The target was a bacterial DUF488 domain-containing protein.

Target sequence: MPLKTKRWCVPSEPDDGFRVLVCRYRPRGLPKAKETWDVWQSNLAPSPELFDAFYGKGRTPITLDAYREQYIQEMASQREAIAALASRVRQGETVTLLCSKDCILEQVCHRTILAELIEAEGASNASA

Starting design, a 64-residue minibinder: QFDFELNVEGYTAEELEAQLLLAMHEYYYLLRHYRGEDAEERKERYNRDILRLYAMFRAAKAAQ

Predicted starting complex, target first:
């Protein structure tokens, strides 16, 4: 598959291709020698404010639709980074997006939304 | 022990979403703070229940 998503703690596979960590911060306690990702792009993680609005304790979380919409809005300023990943996929590379070990519901995770944005960017390149 | 295992019969899509979000928040708290010997068992139960709630939420939304 040209776009894959995993939690960073899932073992790497030979067909993962270019592996991108999209966490807000580097996993604590993991030695550098044990890192399995090719690049860390924290700019592709939800902002601390958005993360807290959805996952934060002591408050009513925003809805799933609101989280998705706000993440997409935040990624509007990351179009260059998203286009670079879309270009890799268009060139035949597999790209694997790696999120937090704490994420359990893939369907609402930002890594899944980001994969959709990368696919949409690849489709829209035909506008040239 | 949260109640959605026992009583989500008849919940609307909005009520199912609220329970899903609560379960996800409790799971995230568990990952960060809970140190009991049954931590892995609790994580597995939450994961199963979260996936079930999400599926029920989607079904309820589709029926609207």
């Amino acid at each position: 598959m040209p776009l894959k998503t995993k939690r960073w703690c899932v073992p790497s596979e030979p067909d993962d291709g270019f592996r991108v960590l999209v966490c807000r911060y580097r996993p604590r306690g993991l030695p550098k020698a044990k890192e399995t990702w090719d690049v860390w792009q924290s700019n592709l993680a939800p902002s601390p404010e958005l993360f807290d609005a959805f996952y934060g304790k002591g408050r009513t979380p925003i809805t799933l639709d609101a989280y998705r919409e706000q993440y997409i809005q935040e990624m509007a300023s990351q179009r260059e980074a998203i286009a670079a990943l879309a270009s890799r996929v268009r060139q035949g590379e597999t790209v694997t997006l790696l999120c937090s070990k704490d994420c359990i519901l893939e369907q609402v995770c930002h890594r899944t939304i980001l994969a959709e944005l990368i696919e949409a960017e690849g489709a829209s390149n035909a506008s040239a | 022990q949260f109640d959605f295992e026992l009583n989500v019969e008849g919940y609307t899509a909005e009520e199912l979403e609220a329970q899903l979000l609560l379960a996800m928040h409790e799971y995230y708290y568990l990952l960060r703070h809970y140190r009991g010997e049954d931590a892995e068992e609790r994580k597995e139960r939450y994961n199963r229940d979260i996936l079930r709630l999400y599926a029920m939420f989607r079904a309820a939304k589709a029926a609207q």

The site on the target combined helical residues, including F51, F54, Y55, L64 and V108, with two loop stretches, G56 to T63 and D102 to L105. The binder faced it with two helices. All structures and effects described here are a structural model's predictions, plausible but unverified by measurement. Each round was compared with the parent sequence, the best design up to that point.

Round 1 made the replacement R45E in binder helix 2, where the arginine had no lasting contact with the target. On a quick pass, the prediction seemed binding-neutral. The glutamate also stayed clear of the target, probably why reversing the charge mattered little, and R45 was retained.

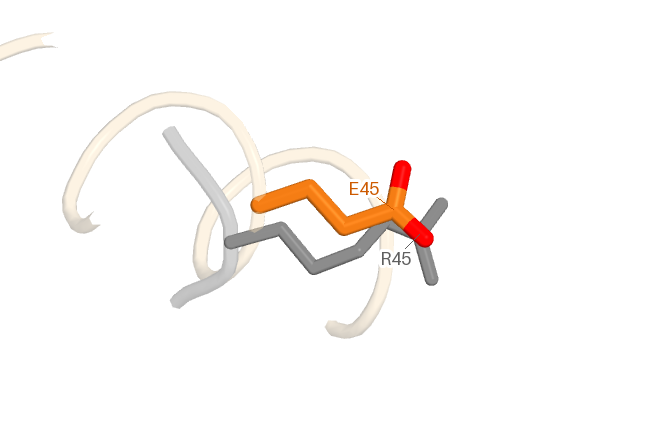
R45E, with the old side chain gray and the new one orange; target residues, blue in other close-ups, are too distant to appear. The close-ups each come from a single predicted structure, whose polar contacts are dashed; only those that persist from model to model count as bonds in the text.

Round 2 tried L21F/H25Q in helix 1. L21 rested against target F54, P61 and L64, while H25 hydrogen-bonded to the backbone of target G56 and K57. As modeled, the pair appeared to impair binding and was dropped. The binder could not be placed reliably, and this round could not separate the two replacements.

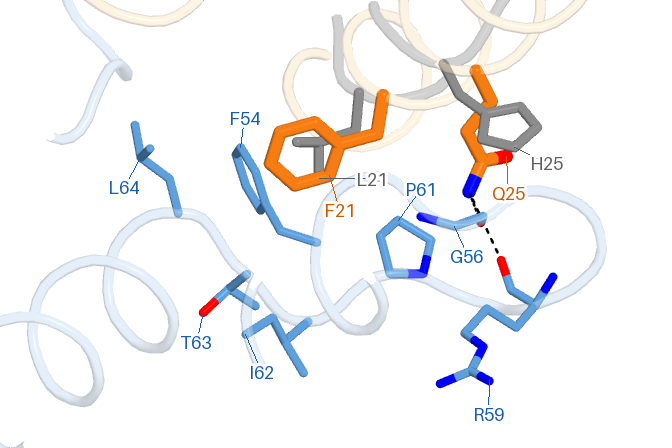
L21F/H25Q with target F54, G56, R59, P61 and L64.

Round 3 introduced M24W in helix 1, where the methionine touched target F54. The variant was predicted to leave the binder less able to bind. No dependable arrangement emerged, but the rigid indole may have been too large for a space that suited flexible methionine.

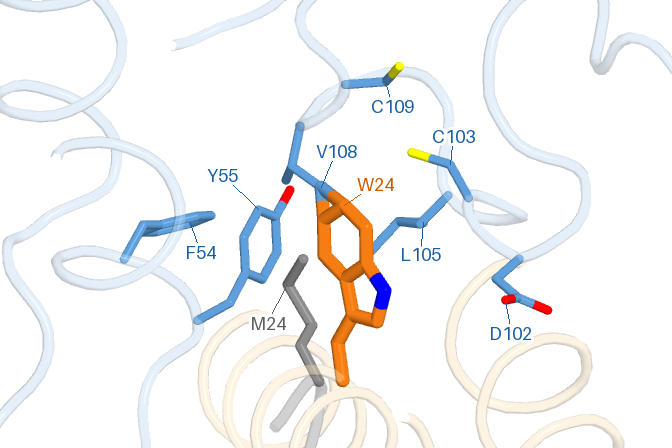
M24W with target F54, Y55, D102, L105 and V108.

Round 4 tested Y54S in helix 2, whose tyrosine lay against target L105, Q107 and V108. Note on Y54S: predicted binding went down. The new geometry was uncertain, though serine was probably too small to cover this largely nonpolar patch.

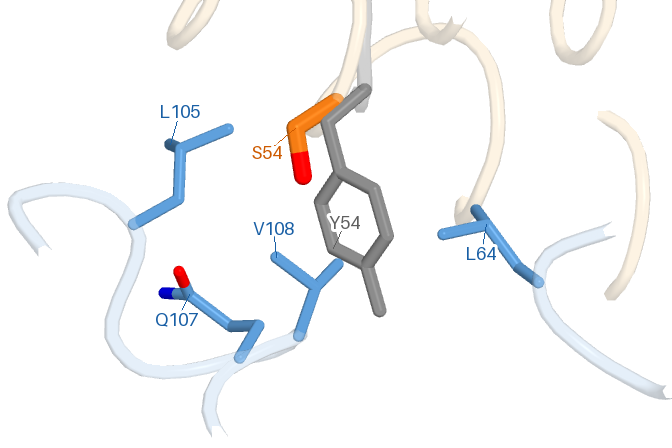
Y54S with target L64, L105, Q107 and V108.

Round 5 made N47W in helix 2, where the asparagine only grazed target I104. In this variant, the computed association with the target was weaker than in the parent sequence. Its contacts could not be assigned with confidence; tryptophan may have crowded the target loop.

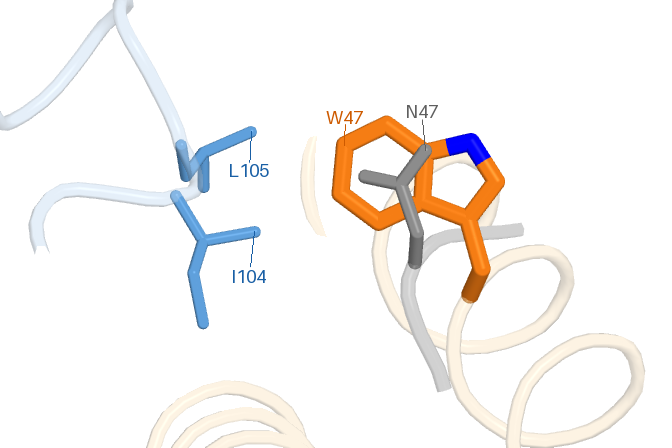
N47W with target I104 and L105.

Round 6 tried L21V, shortening the leucine that met target F54, P61 and L64. At a quick look, it seemed to hurt predicted binding. The complex was poorly defined. Valine has less reach than leucine and is less comfortable in a helix, and either could have contributed.

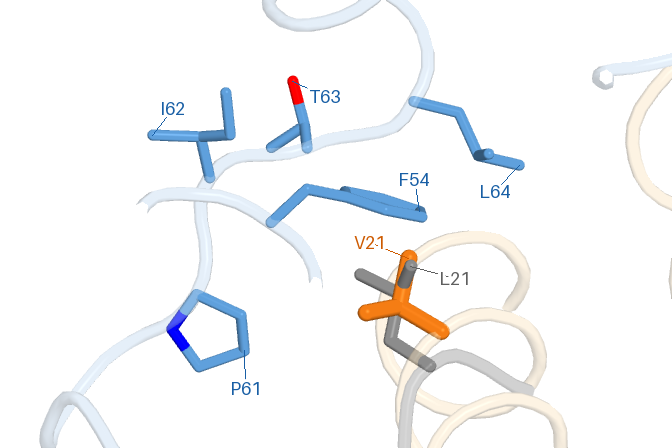
L21V with target F54, P61 and L64.

Round 7 introduced Y27R in helix 1, where the tyrosine leaned on target I104. The modeled replacement appeared to enhance binding, and it entered the parent sequence. Arginine kept the I104 contact and added a hydrogen bond to the backbone of target D102. Its long stem likely preserved the packing while its polar tip anchored the loop.

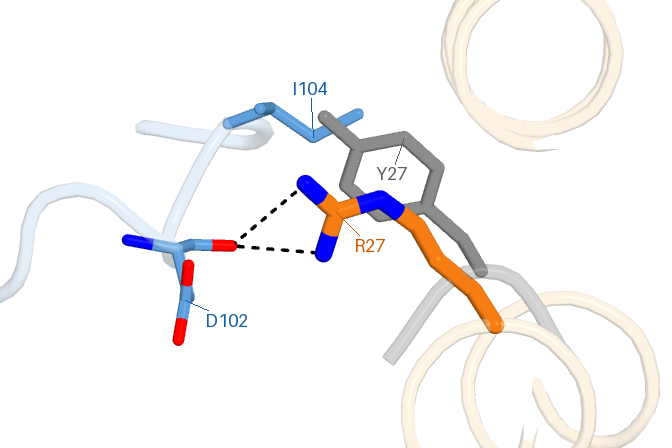
Y27R with target D102 and I104.

Round 8 tested F57E in helix 2, whose phenylalanine sat against target L64. The variant was expected to be less able to bind than its parent. No trustworthy placement resulted, plausibly because a carboxylate made a poor partner for the nonpolar leucine.

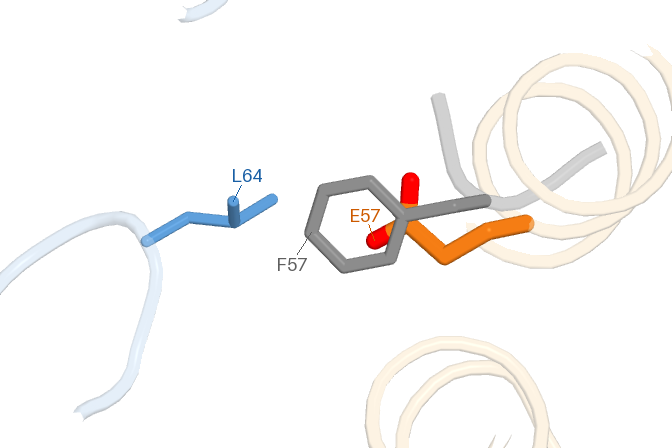
F57E with target L64.

Round 9 made H25Q alone. In the current parent, the histidine touched target G56 and hydrogen-bonded to the backbone of G56 and G58. Note on H25Q: predicted binding went up sharply, and the parent sequence became Y27R/H25Q. Glutamine hydrogen-bonded to the backbone of target G56 and R59 and nestled against Y55 and P61. Its flexible amide probably fitted this glycine-rich loop better than the ring had. This also cast suspicion on L21F in round 2, although that parent had lacked R27.

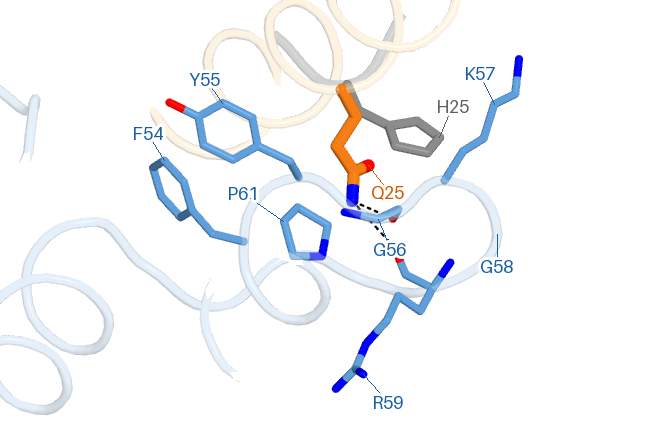
H25Q with target Y55, G56, G58, R59 and P61.

Round 10 tried Y28Q in helix 1, where the tyrosine contacted target F51 and Y55. In this variant, modeled binding was about as strong as in the parent sequence, which stayed unchanged. Glutamine reached both of those residues, suggesting that the contact did not require a ring.

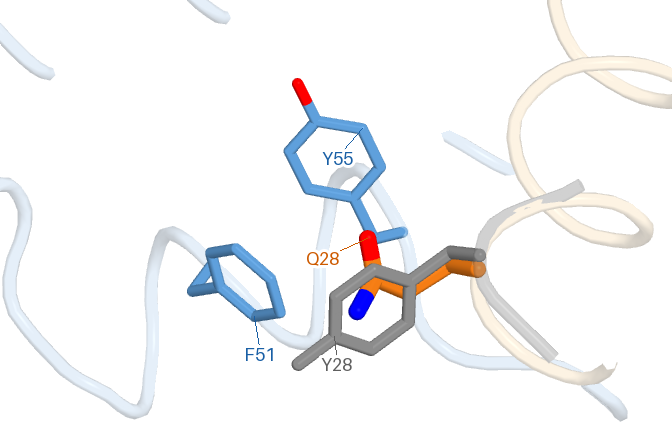
Y28Q with target F51 and Y55.

Round 11 introduced L6R in a binder loop, at a leucine with no persistent target contact. A quick pass over the prediction showed little change in binding, and L6 was kept. Arginine found no steady partner either, as would fit a position outside the interface.

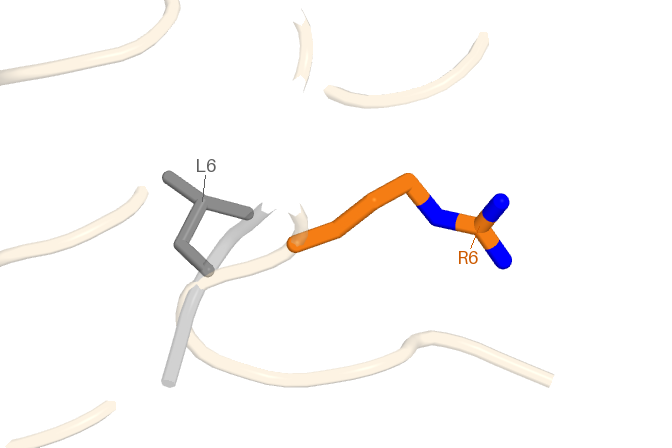
L6R, with no target residue near enough to draw.

Round 12 tested Q25Y, replacing the glutamine that touched target Y55 and P61 and bonded to the G56 and R59 backbone. In the model, it appeared to impair binding severely. Tyrosine lay against target Y55 and G56 but made neither hydrogen bond. Binder I50 gained contact with target L105, while binder M24 lost target Y55 and binder Y29 lost target K57. The bulky ring probably both gave up the backbone anchoring and shifted the binder.

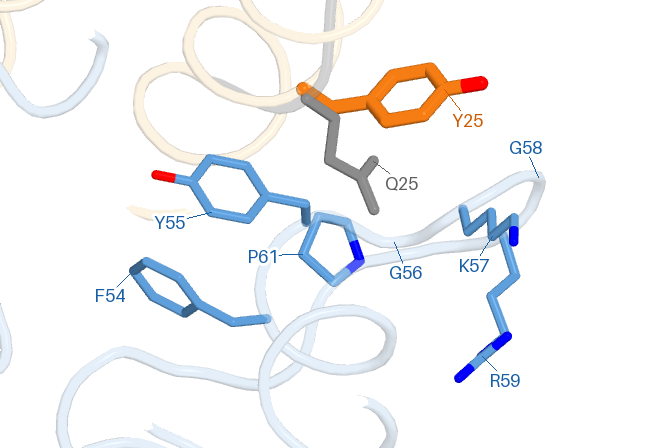
Q25Y with target Y55, G56, K57, R59 and P61.

Round 13 made E17R/L21H in helix 1. E17 touched target T63 and L64 and hydrogen-bonded to the L64 backbone; L21 met target F54, P61 and L64. The variant was predicted to leave the binder far less able to bind, and its position on the target was unresolved. Arginine cannot accept a backbone hydrogen bond as glutamate can, and histidine brought polarity to a nonpolar patch, so either or both could have been responsible.

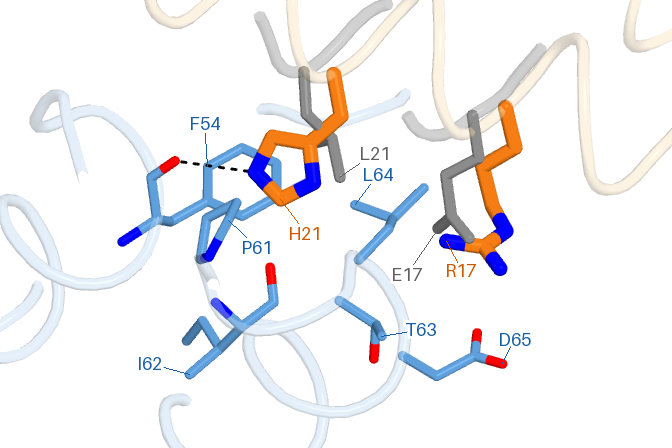
E17R/L21H with target F54, P61, T63, L64 and D65.

Round 14 tried E17K/Y29F in helix 1, changing the glutamate at target T63 and L64 and the tyrosine beside target K57. Note on E17K/Y29F: computed binding went down steeply. No reliable contacts could be read. As in round 13, a positive side chain at binder position 17 may have broken the backbone hydrogen bond, but the loss of the Y29 hydroxyl could not be excluded as a cause.

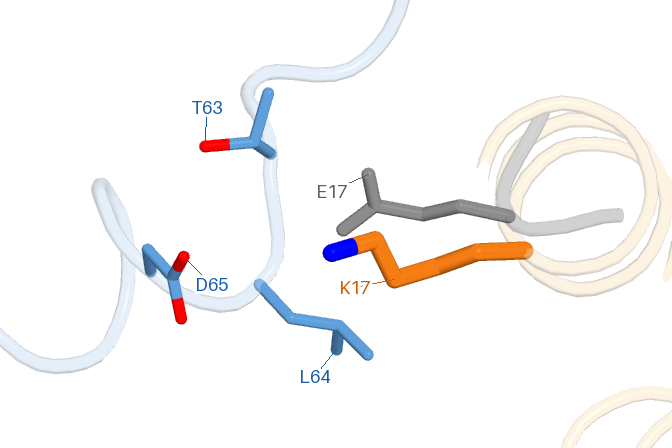
E17K with target T63, L64 and D65.

Round 15 introduced Y28H at the tyrosine facing target F51 and Y55. The variant's predicted hold on the target roughly matched that of the parent sequence, and it was not adopted. Histidine kept both contacts, again suggesting a tolerant position.

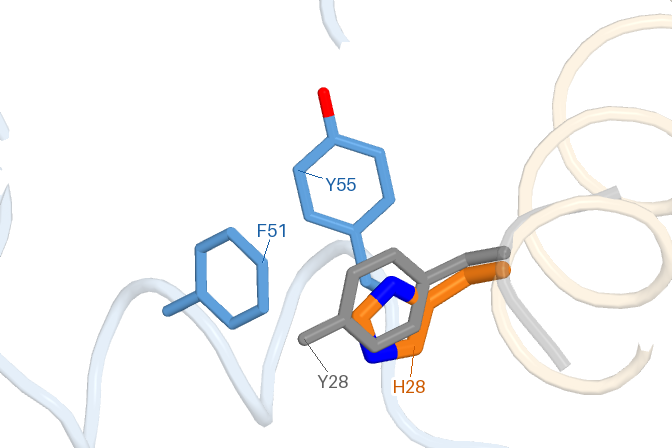
Y28H with target F51 and Y55.

Round 16 tested Y28Q/D49A. Y28 contacted target F51 and Y55, whereas D49, in helix 2, had no regular target partner. On a quick pass, the pair seemed to help predicted binding, and both replacements were kept. Q28 held the same contacts and A49 stayed off the target, so the contacts did not explain the gain. Since Y28Q alone had been neutral on this parent, D49A likely contributed, by itself or with Q28, perhaps because alanine favors a helix more than aspartate does.

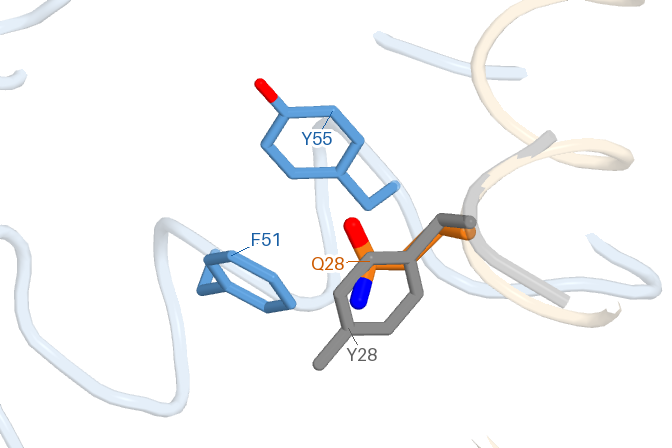
Y28Q with target F51 and Y55.

The best design overall was H25Q/Y27R/Y28Q/D49A. It had a confidently modeled interface and was predicted to bind far better than the start.

Final sequence: QFDFELNVEGYTAEELEAQLLLAMQERQYLLRHYRGEDAEERKERYNRAILRLYAMFRAAKAAQ

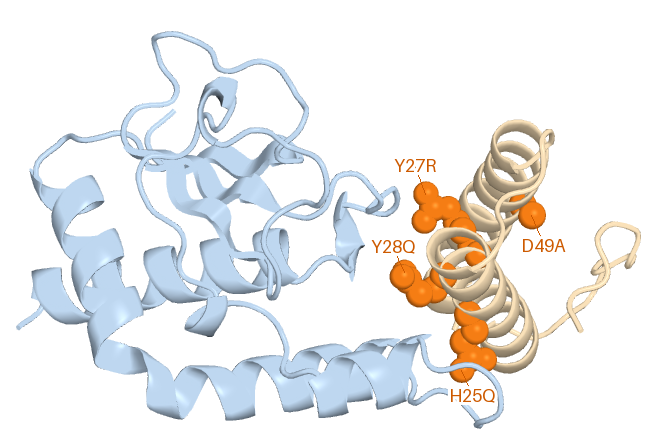
The whole final complex, with the target pale blue, the binder pale orange and the side chains that differ from the start as orange spheres.

Against this target, the predictions favored a binder that combined nonpolar packing with hydrogen bonds to the target's backbone. On helix 1, that meant glutamine at 25 for target G56 and R59, arginine at 27 for target D102 and I104, and probably glutamate at 17 for target L64, although E17 was never replaced alone. The preferred packing came from binder L21 and M24, both medium-sized and hydrophobic, around target F54, and from two aromatics on helix 2, with Y54 on target L105 and V108 and F57 on target L64. Binder position 28 accepted tyrosine, histidine or glutamine, and alanine at 49 was favored alongside Q28.

The predictions argued against tryptophan at binder positions 24 and 47, tyrosine at 25, serine at 54 and glutamate at 57. Every variant that replaced L21 or put a positive charge at 17 was also predicted to bind worse, though of those replacements only L21V was tested by itself.